# A nanobody against a DUF192 protein

The target was a DUF192 domain-containing protein from Pseudomonadota, possibly a single domain of a longer chain.

Target sequence: MRGGRVHFFDGARRVAGLAAQRTETLLERSRGLLGRDPLAAGDGLLITPCNAVHTFGMGYPIDLVYVARDRRVRKIVSGLRPRRLSWCPGAHAVLELAAGAAARLQLNEGLRMEWCDHA

Starting nanobody: QVQLQESGGGLVQAGGSLRLSCAASGSISSIILMGWYRQAPGKEREFVATITGRGTIDYADSVKGRFTISRDNAKNTVYLQMNSLKPEDTAVYYCAVRAVDRSEGDRLGLYWGQGTQVTVSS

Co-folded model of the target and the binder:
Amino acid sequence: MRGGRVHFFDGARRVAGLAAQRTETLLERSRGLLGRDPLAAGDGLLITPCNAVHTFGMGYPIDLVYVARDRRVRKIVSGLRPRRLSWCPGAHAVLELAAGAAARLQLNEGLRMEWCDHA
Amino acid sequence: QVQLQESGGGLVQAGGSLRLSCAASGSISSIILMGWYRQAPGKEREFVATITGRGTIDYADSVKGRFTISRDNAKNTVYLQMNSLKPEDTAVYYCAVRAVDRSEGDRLGLYWGQGTQVTVSS
Repeated sequence: MRGGRVHFFDGARRVAGLAAQRTETLLERSRGLLGRDPLAAGDGLLITPCNAVHTFGMGYPIDLVYVARDRRVRKIVSGLRPRRLSWCPGAHAVLELAAGAAARLQLNEGLRMEWCDHA
Repeated sequence: QVQLQESGGGLVQAGGSLRLSCAASGSISSIILMGWYRQAPGKEREFVATITGRGTIDYADSVKGRFTISRDNAKNTVYLQMNSLKPEDTAVYYCAVRAVDRSEGDRLGLYWGQGTQVTVSS
């Protein structure tokens, strides 16, 4: 895992940001949030390269933001419940958030997502 | 490209058995999870069973004790043994595979079969 921040842009305008961890290994990608405490409302987990998430073994819902190779948000899933699969063809990364966070940050399809390592 | 080939569906009387199989082939470097989902007419696709590459298994409550999932890692094939079938089990059954695709820069993706019909008559 590698720490940093995620920022969302509408054109040149930054519209949202949050602290996040980024996966670095296949094991991290395949585990996702499994065996971890729920994300805080302001925290995220960026899984890349990846276009699919499952919630088997989780006890709480999550939000998902799918991002393509061009860094554009392609799909947002709000409140994905346990024991589900989700996927987005063409996505290259998925940002996992606390349930309700995508709405609170006012995220929508078409935004550009940028990753920044810790300073 | 990852390809999935399903087989084993058909028509069976209530109380009968069927065995489904699904073989994964193509540019696979690793299989993380294989599973079965089903969709009855007018309903959402629902979880049936999953098995990970390490052998961890999960079942939907509605099939526990009747269905058994297994895999043959040498053949990249997952099986679903369905016993004590009920009319409520009538659906199209889909194979799902979560795998690392070498042709996509080792992206962890999800792949679906075309589906196989299971019909259970009373």

The site combined a helix (Leu26, Arg29, Ser30), a loop running into a strand (Pro49 to His54), and a largely hydrophobic patch (Phe56, Leu85, Trp87) bordered by Arg83. Numbering is sequential along each chain and follows no antibody scheme.

No experiment stands behind these structures or binding outcomes; all are predictions. Each round mutated the template, meaning the best design so far.

## CDR3 and CDR1 along the helix and loop

Round 1 changed leucine 108 to arginine and leucine 110 to valine in CDR3, and the complex was predicted to form less readily. The binder's Leu108 had rested against target Arg29 and Cys50, its backbone hydrogen-bonded to those of Pro49 and Asn51. Its Leu110 had covered target Leu85 and Trp87. The variant could not be placed reliably, and either mutation might have been responsible.

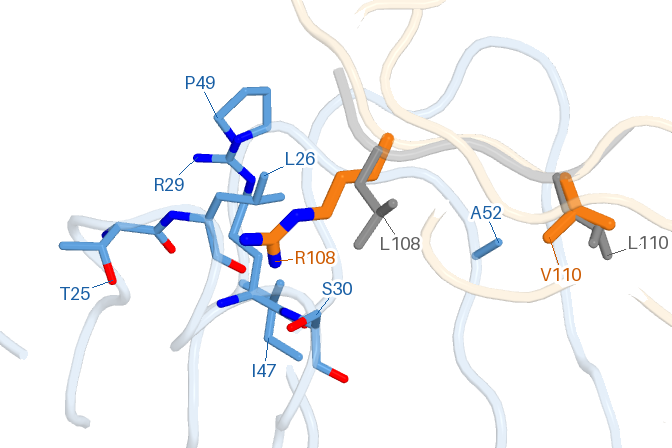
Leucine 108 to arginine and leucine 110 to valine, laid onto the earlier pose near target Arg29, Pro49 and Ala52, with old side chains gray, new ones orange and target residues blue. Here and below, any dashes link polar atoms that lie close in one sampled model; the discussion ignores those that don't recur across predictions.

In round 2, isoleucine 32 to tryptophan in CDR1, with leucine 110 to tyrosine, appeared to impair predicted binding. Ile32 had touched Ser30 of the target helix. Two large rings may have crowded the interface, but the pose was too uncertain to tell.

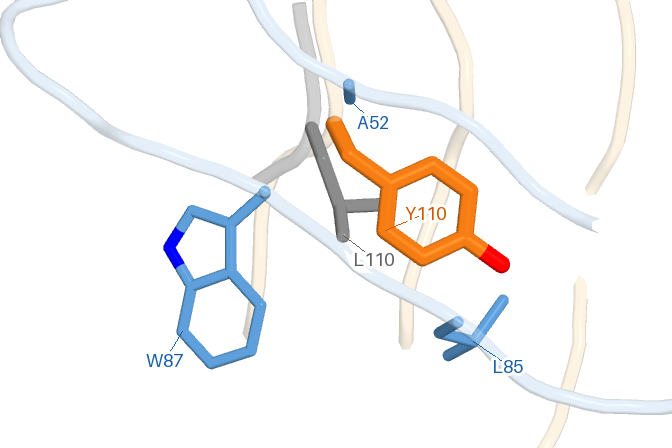
Leucine 110 to tyrosine, with target Ala52, Leu85 and Trp87.

Round 3 tried valine 100 to histidine and aspartate 106 to glutamate in CDR3: a probable improvement in computed binding. Valine had touched target Leu26, whereas histidine reached Ser30 as well, plausibly suiting a spot that was partly polar. Glu106 kept the backbone hydrogen bond to target Arg29. Elsewhere, the binder's Asp58 gained contact with Phe56 and its Arg98 with Val53. Neither mutation could be credited alone, and both entered the template.

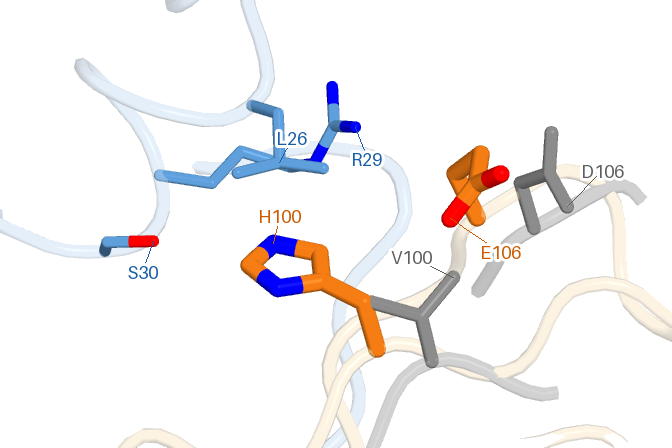
Valine 100 to histidine and aspartate 106 to glutamate, with target Leu26, Arg29 and Ser30.

Round 4, leucine 108 to arginine on its own, greatly weakened predicted binding. No dependable pose remained. A long, positive side chain probably fitted badly where leucine had nestled against target Cys50 and the likewise positive Arg29.

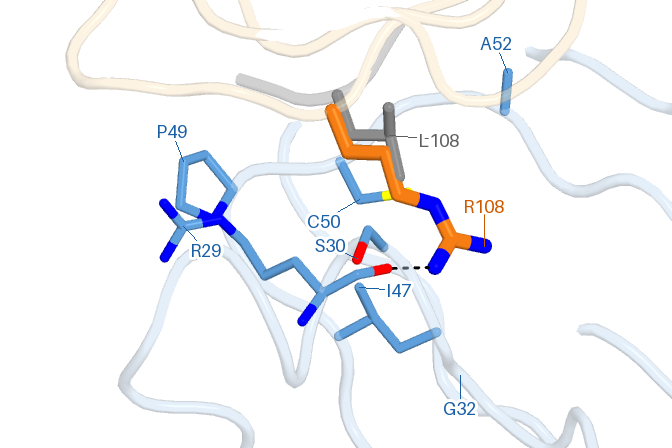
Leucine 108 to arginine, with target Arg29, Pro49 and Cys50.

Round 5 introduced isoleucine 32 to serine and leucine 110 to proline. Predicted affinity worsened sharply, and the model settled on no clear arrangement. Proline restricts the backbone and could have distorted CDR3 over target Leu85 and Trp87, while serine offered less bulk against target Ser30. Their effects were not separated.

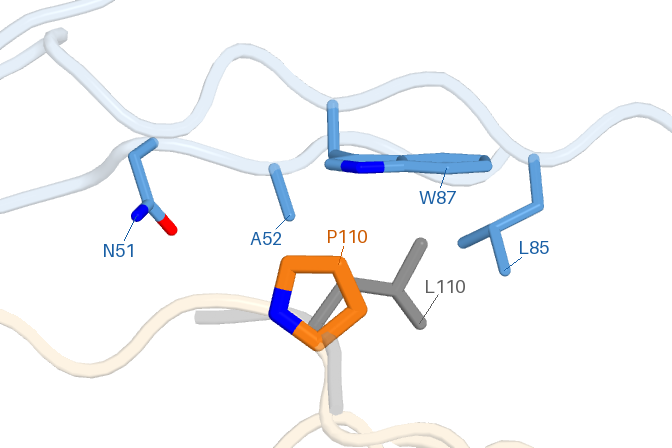
Leucine 110 to proline, with target Asn51, Leu85 and Trp87.

In round 6, the histidine 100 to tryptophan variant was severely impaired in modelled binding. Histidine's contacts with target Leu26 and Ser30 gave way to an unreliable pose. Since valine and histidine had both been accommodated, the double ring was probably too large for this spot.

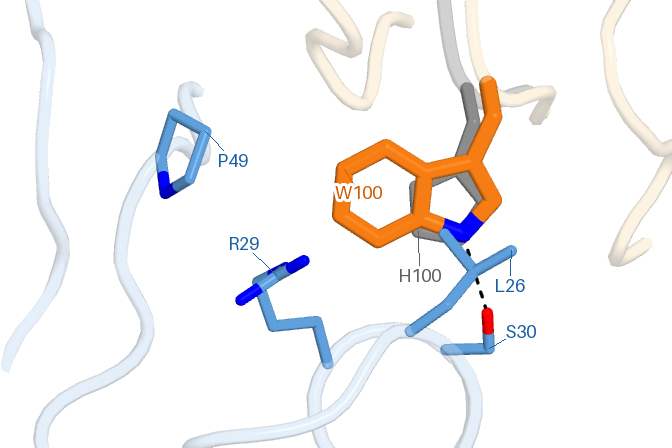
Histidine 100 to tryptophan, with target Leu26, Arg29 and Ser30.

## CDR2 by Arg83 and CDR3 by Cys50

Upon changing aspartate 58 to methionine and leucine 108 to phenylalanine in round 7, the complex was predicted to form far less readily. Asp58, in CDR2, had touched target Phe56 and made a salt bridge with Arg83, which neutral methionine could not do. Phenylalanine also added bulk beside target Cys50. With no trustworthy pose, both remained possible causes.

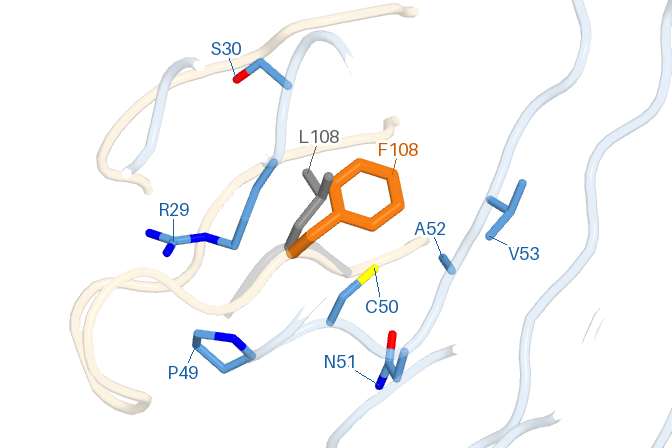
Leucine 108 to phenylalanine, laid onto the earlier pose near target Arg29, Pro49, Cys50 and Asn51.

In round 8, arginine 107 to serine with leucine 108 to alanine appeared to harm predicted binding badly. The binder's Arg107 had stretched along target Pro49, Cys50 and Asn51, next to where Leu108 sat. Shortening both side chains probably removed much of the grip on that loop, and the variant's position was left unresolved.

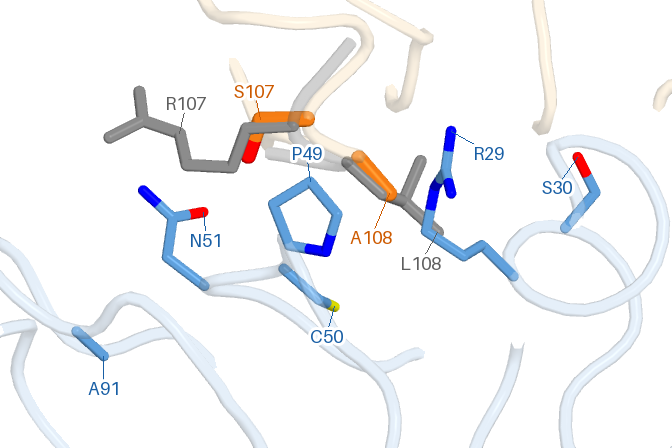
Arginine 107 to serine and leucine 108 to alanine, with target Arg29, Pro49, Cys50 and Asn51.

Round 9 tried serine 30 to glycine in CDR1 and tyrosine 59 to leucine in CDR2: a probable impairment of computed binding. The binder's Ser30 had only grazed target Leu26, and glycine made no lasting contact. Leu59 kept the backbone hydrogen bond to target Arg83, while His100 traded packing against target Ser30 for a hydrogen bond to it. These small changes did not clearly explain the decline.

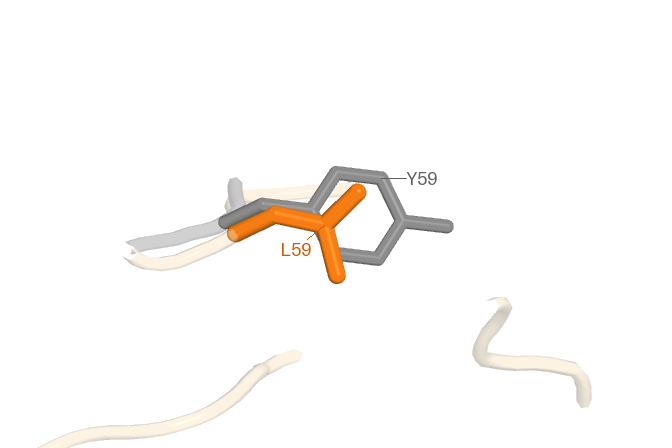
Tyrosine 59 to leucine, with no target residue close enough to be drawn.

Round 10, arginine 107 to lysine with glycine 109 to serine in CDR3, strengthened predicted binding. Lysine kept the contacts with target Pro49, Cys50 and Asn51 and hydrogen-bonded to the backbone of Ala91, as arginine had in the starting design but no longer did in the template. Ser109, like glycine, only brushed target Asn51 and Ala52, but neighbouring Leu110 gained a backbone hydrogen bond to Asn51. The pair may have seated CDR3 more snugly, and both were carried forward.

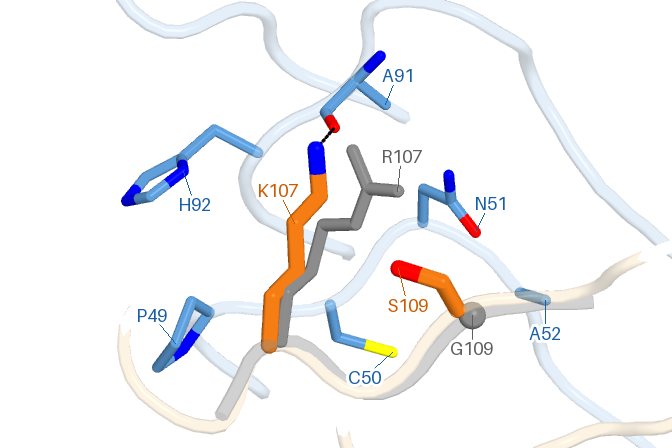
Arginine 107 to lysine and glycine 109 to serine, with target Pro49, Cys50, Asn51, Ala52 and Ala91.

Round 11 introduced glutamate 104 to glutamine and leucine 108 to tyrosine. Predicted affinity fell steeply. Position 104 in CDR3 had no stable target contact in either form. Tyr108 kept leucine's contacts and added target Ser30, and His100 gained a hydrogen bond to the backbone of Leu26. However, the binder's Leu33 lost contact with Phe56, and its Arg98 with Val53 and His54. The ring may have wedged the binder away from the strand, though the lost negative charge could also have mattered.

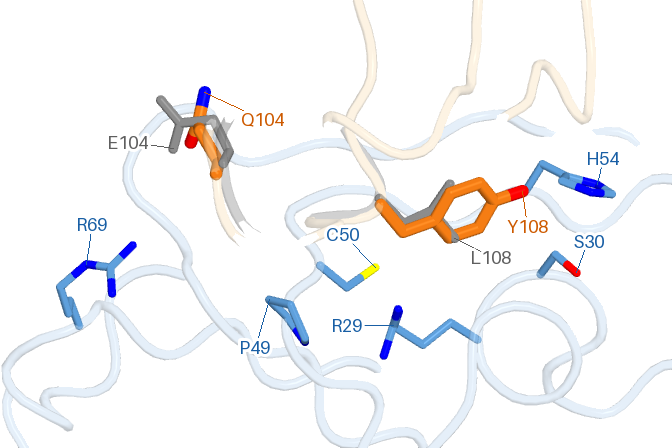
Leucine 108 to tyrosine and glutamate 104 to glutamine, with target Arg29, Ser30, Cys50 and His54.

In round 12, the variant with lysine 107 to asparagine and serine 109 to alanine was impaired in modelled binding. Asparagine hydrogen-bonded to the backbone of target Cys50 but gave up lysine's packing along the loop and its bond to Ala91. Position 109 stayed marginal. The shorter reach at 107 was the likelier cause, although it was not tested alone.

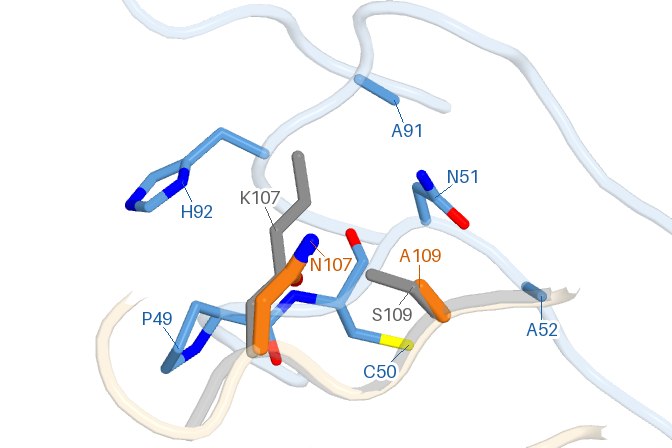
Lysine 107 to asparagine and serine 109 to alanine, with target Pro49, Cys50, Asn51 and Ala91.

Upon changing threonine 50 to methionine and aspartate 58 to leucine in round 13, the complex was predicted to form less readily. Both CDR2 positions still touched target Phe56, and Leu58 still lay against Arg83, but the salt bridge was gone. The binder's Trp112 also lost contact with Leu85. Hydrophobic contact apparently did not make up for the charge pair, though methionine may have contributed.

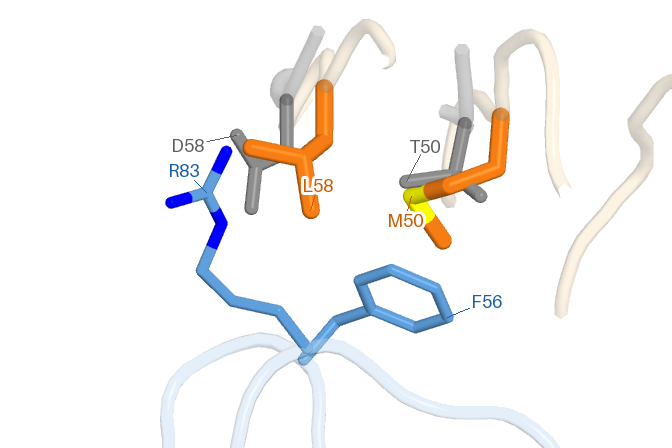
Aspartate 58 to leucine and threonine 50 to methionine, with target Phe56 and Arg83.

## Around the helix, Arg83 and the hydrophobic patch

In round 14, serine 29 to leucine in CDR1, with tyrosine 59 to asparagine, appeared to have essentially no effect on predicted binding. Leu29 made fuller contact with target Leu26 than serine had, and the binder's Glu106 gained a salt bridge with Arg29. Asn59 kept the backbone bond to target Arg83. The added contacts brought no net benefit, and the template stayed.

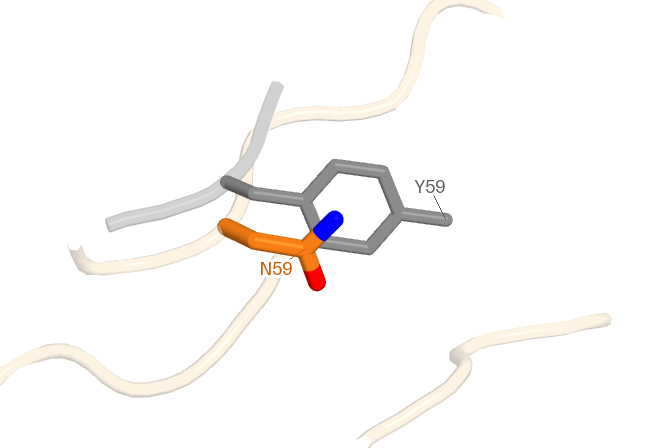
Tyrosine 59 to asparagine, with no target residue near enough to show.

Round 15 tried isoleucine 32 to aspartate: a probable large improvement in computed binding. Isoleucine had merely leaned on target Ser30, whereas aspartate also hydrogen-bonded to it. The binder's Arg98 gained a hydrogen bond to the backbone of Ser30, and His100 to that of Leu26, although Arg98 lost contact with Val53 and His54. A carboxylate suits a serine hydroxyl and probably helped organize this polar network on the helix. The mutation joined the template.

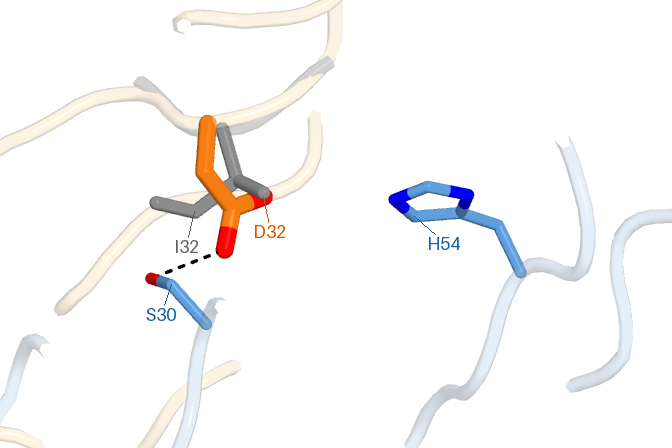
Isoleucine 32 to aspartate, with target Ser30 and His54.

Round 16, tyrosine 59 to serine, left predicted binding about as it was, and the template was kept. The hydrogen bond to target Arg83 survived, as it had with leucine and asparagine, presumably because it used the binder's backbone.

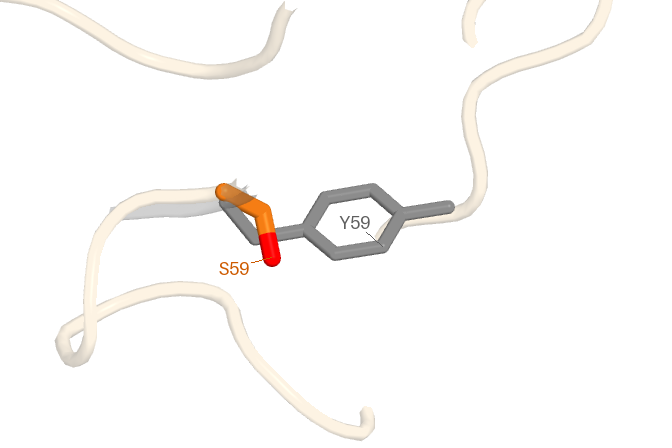
Tyrosine 59 to serine, with no target residue within drawing range.

Round 17 introduced leucine 108 to threonine and leucine 110 to arginine. Predicted affinity worsened greatly, and the binder shifted position. Thr108 only skimmed the target's Glu109, and Arg110 hydrogen-bonded to the target's Asn108, both outside the original site. The binder's Tyr37 lost Leu85, Asp58 lost Phe56, and Arg98 lost its bond to Ser30. Making both leucines polar probably removed the hydrophobic anchoring of CDR3.

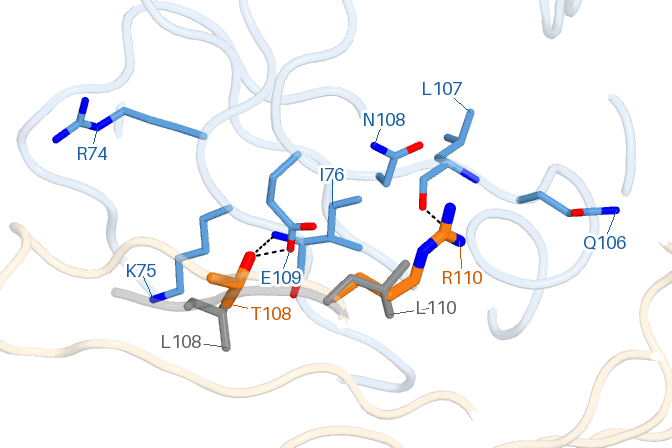
Leucine 108 to threonine and leucine 110 to arginine, with the old binder laid onto the new pose near target Leu107, Asn108 and Glu109.

## The whole interface

The best design came from round 15 and carried Asp32, His100, Glu106, Lys107 and Ser109. It was predicted to bind far better than the starting nanobody, with a confidently modelled interface.

Final nanobody: QVQLQESGGGLVQAGGSLRLSCAASGSISSIDLMGWYRQAPGKEREFVATITGRGTIDYADSVKGRFTISRDNAKNTVYLQMNSLKPEDTAVYYCAVRAHDRSEGEKLSLYWGQGTQVTVSS

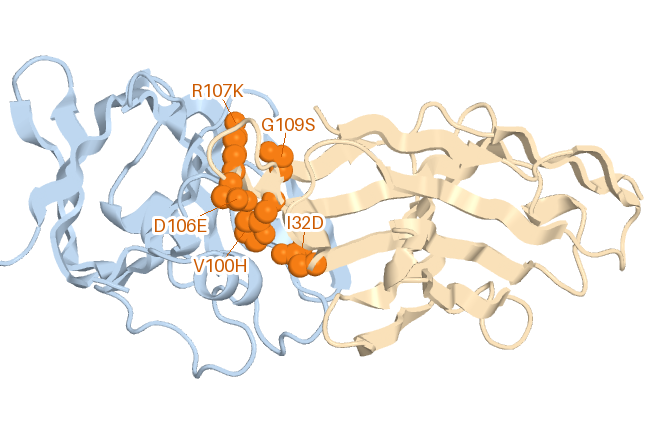
The final complex, with the target pale blue, the binder pale orange and side chains that differ from the start as orange spheres.

Against the target helix, the predictions favored hydrogen bonding and moderate size. Aspartate at binder position 32 gave the clearest single gain, with Arg98 and His100 bonding to the helix backbone and Glu106 lying against Leu26. Tryptophan at 100 was strongly disfavored.

Along the target's Pro49 to Asn51 loop, they favored a long, positive side chain at 107 and leucine at 108. Every variant replacing that leucine fared worse, whether with a charged, aromatic or small residue, although only arginine was tested alone.

Over target Leu85 and Trp87, they favored keeping Leu110, whose replacements all came with other mutations, beside the unmutated framework residues Tyr37 and Trp112. The binder's Leu33, Phe47 and Thr50 covered target Phe56. Next to target Arg83, the predictions favored a negative charge at 58, while position 59 tolerated a much smaller side chain. The binder's Lys64 remained close to the like charge of Arg83, a possible repulsion that went untested.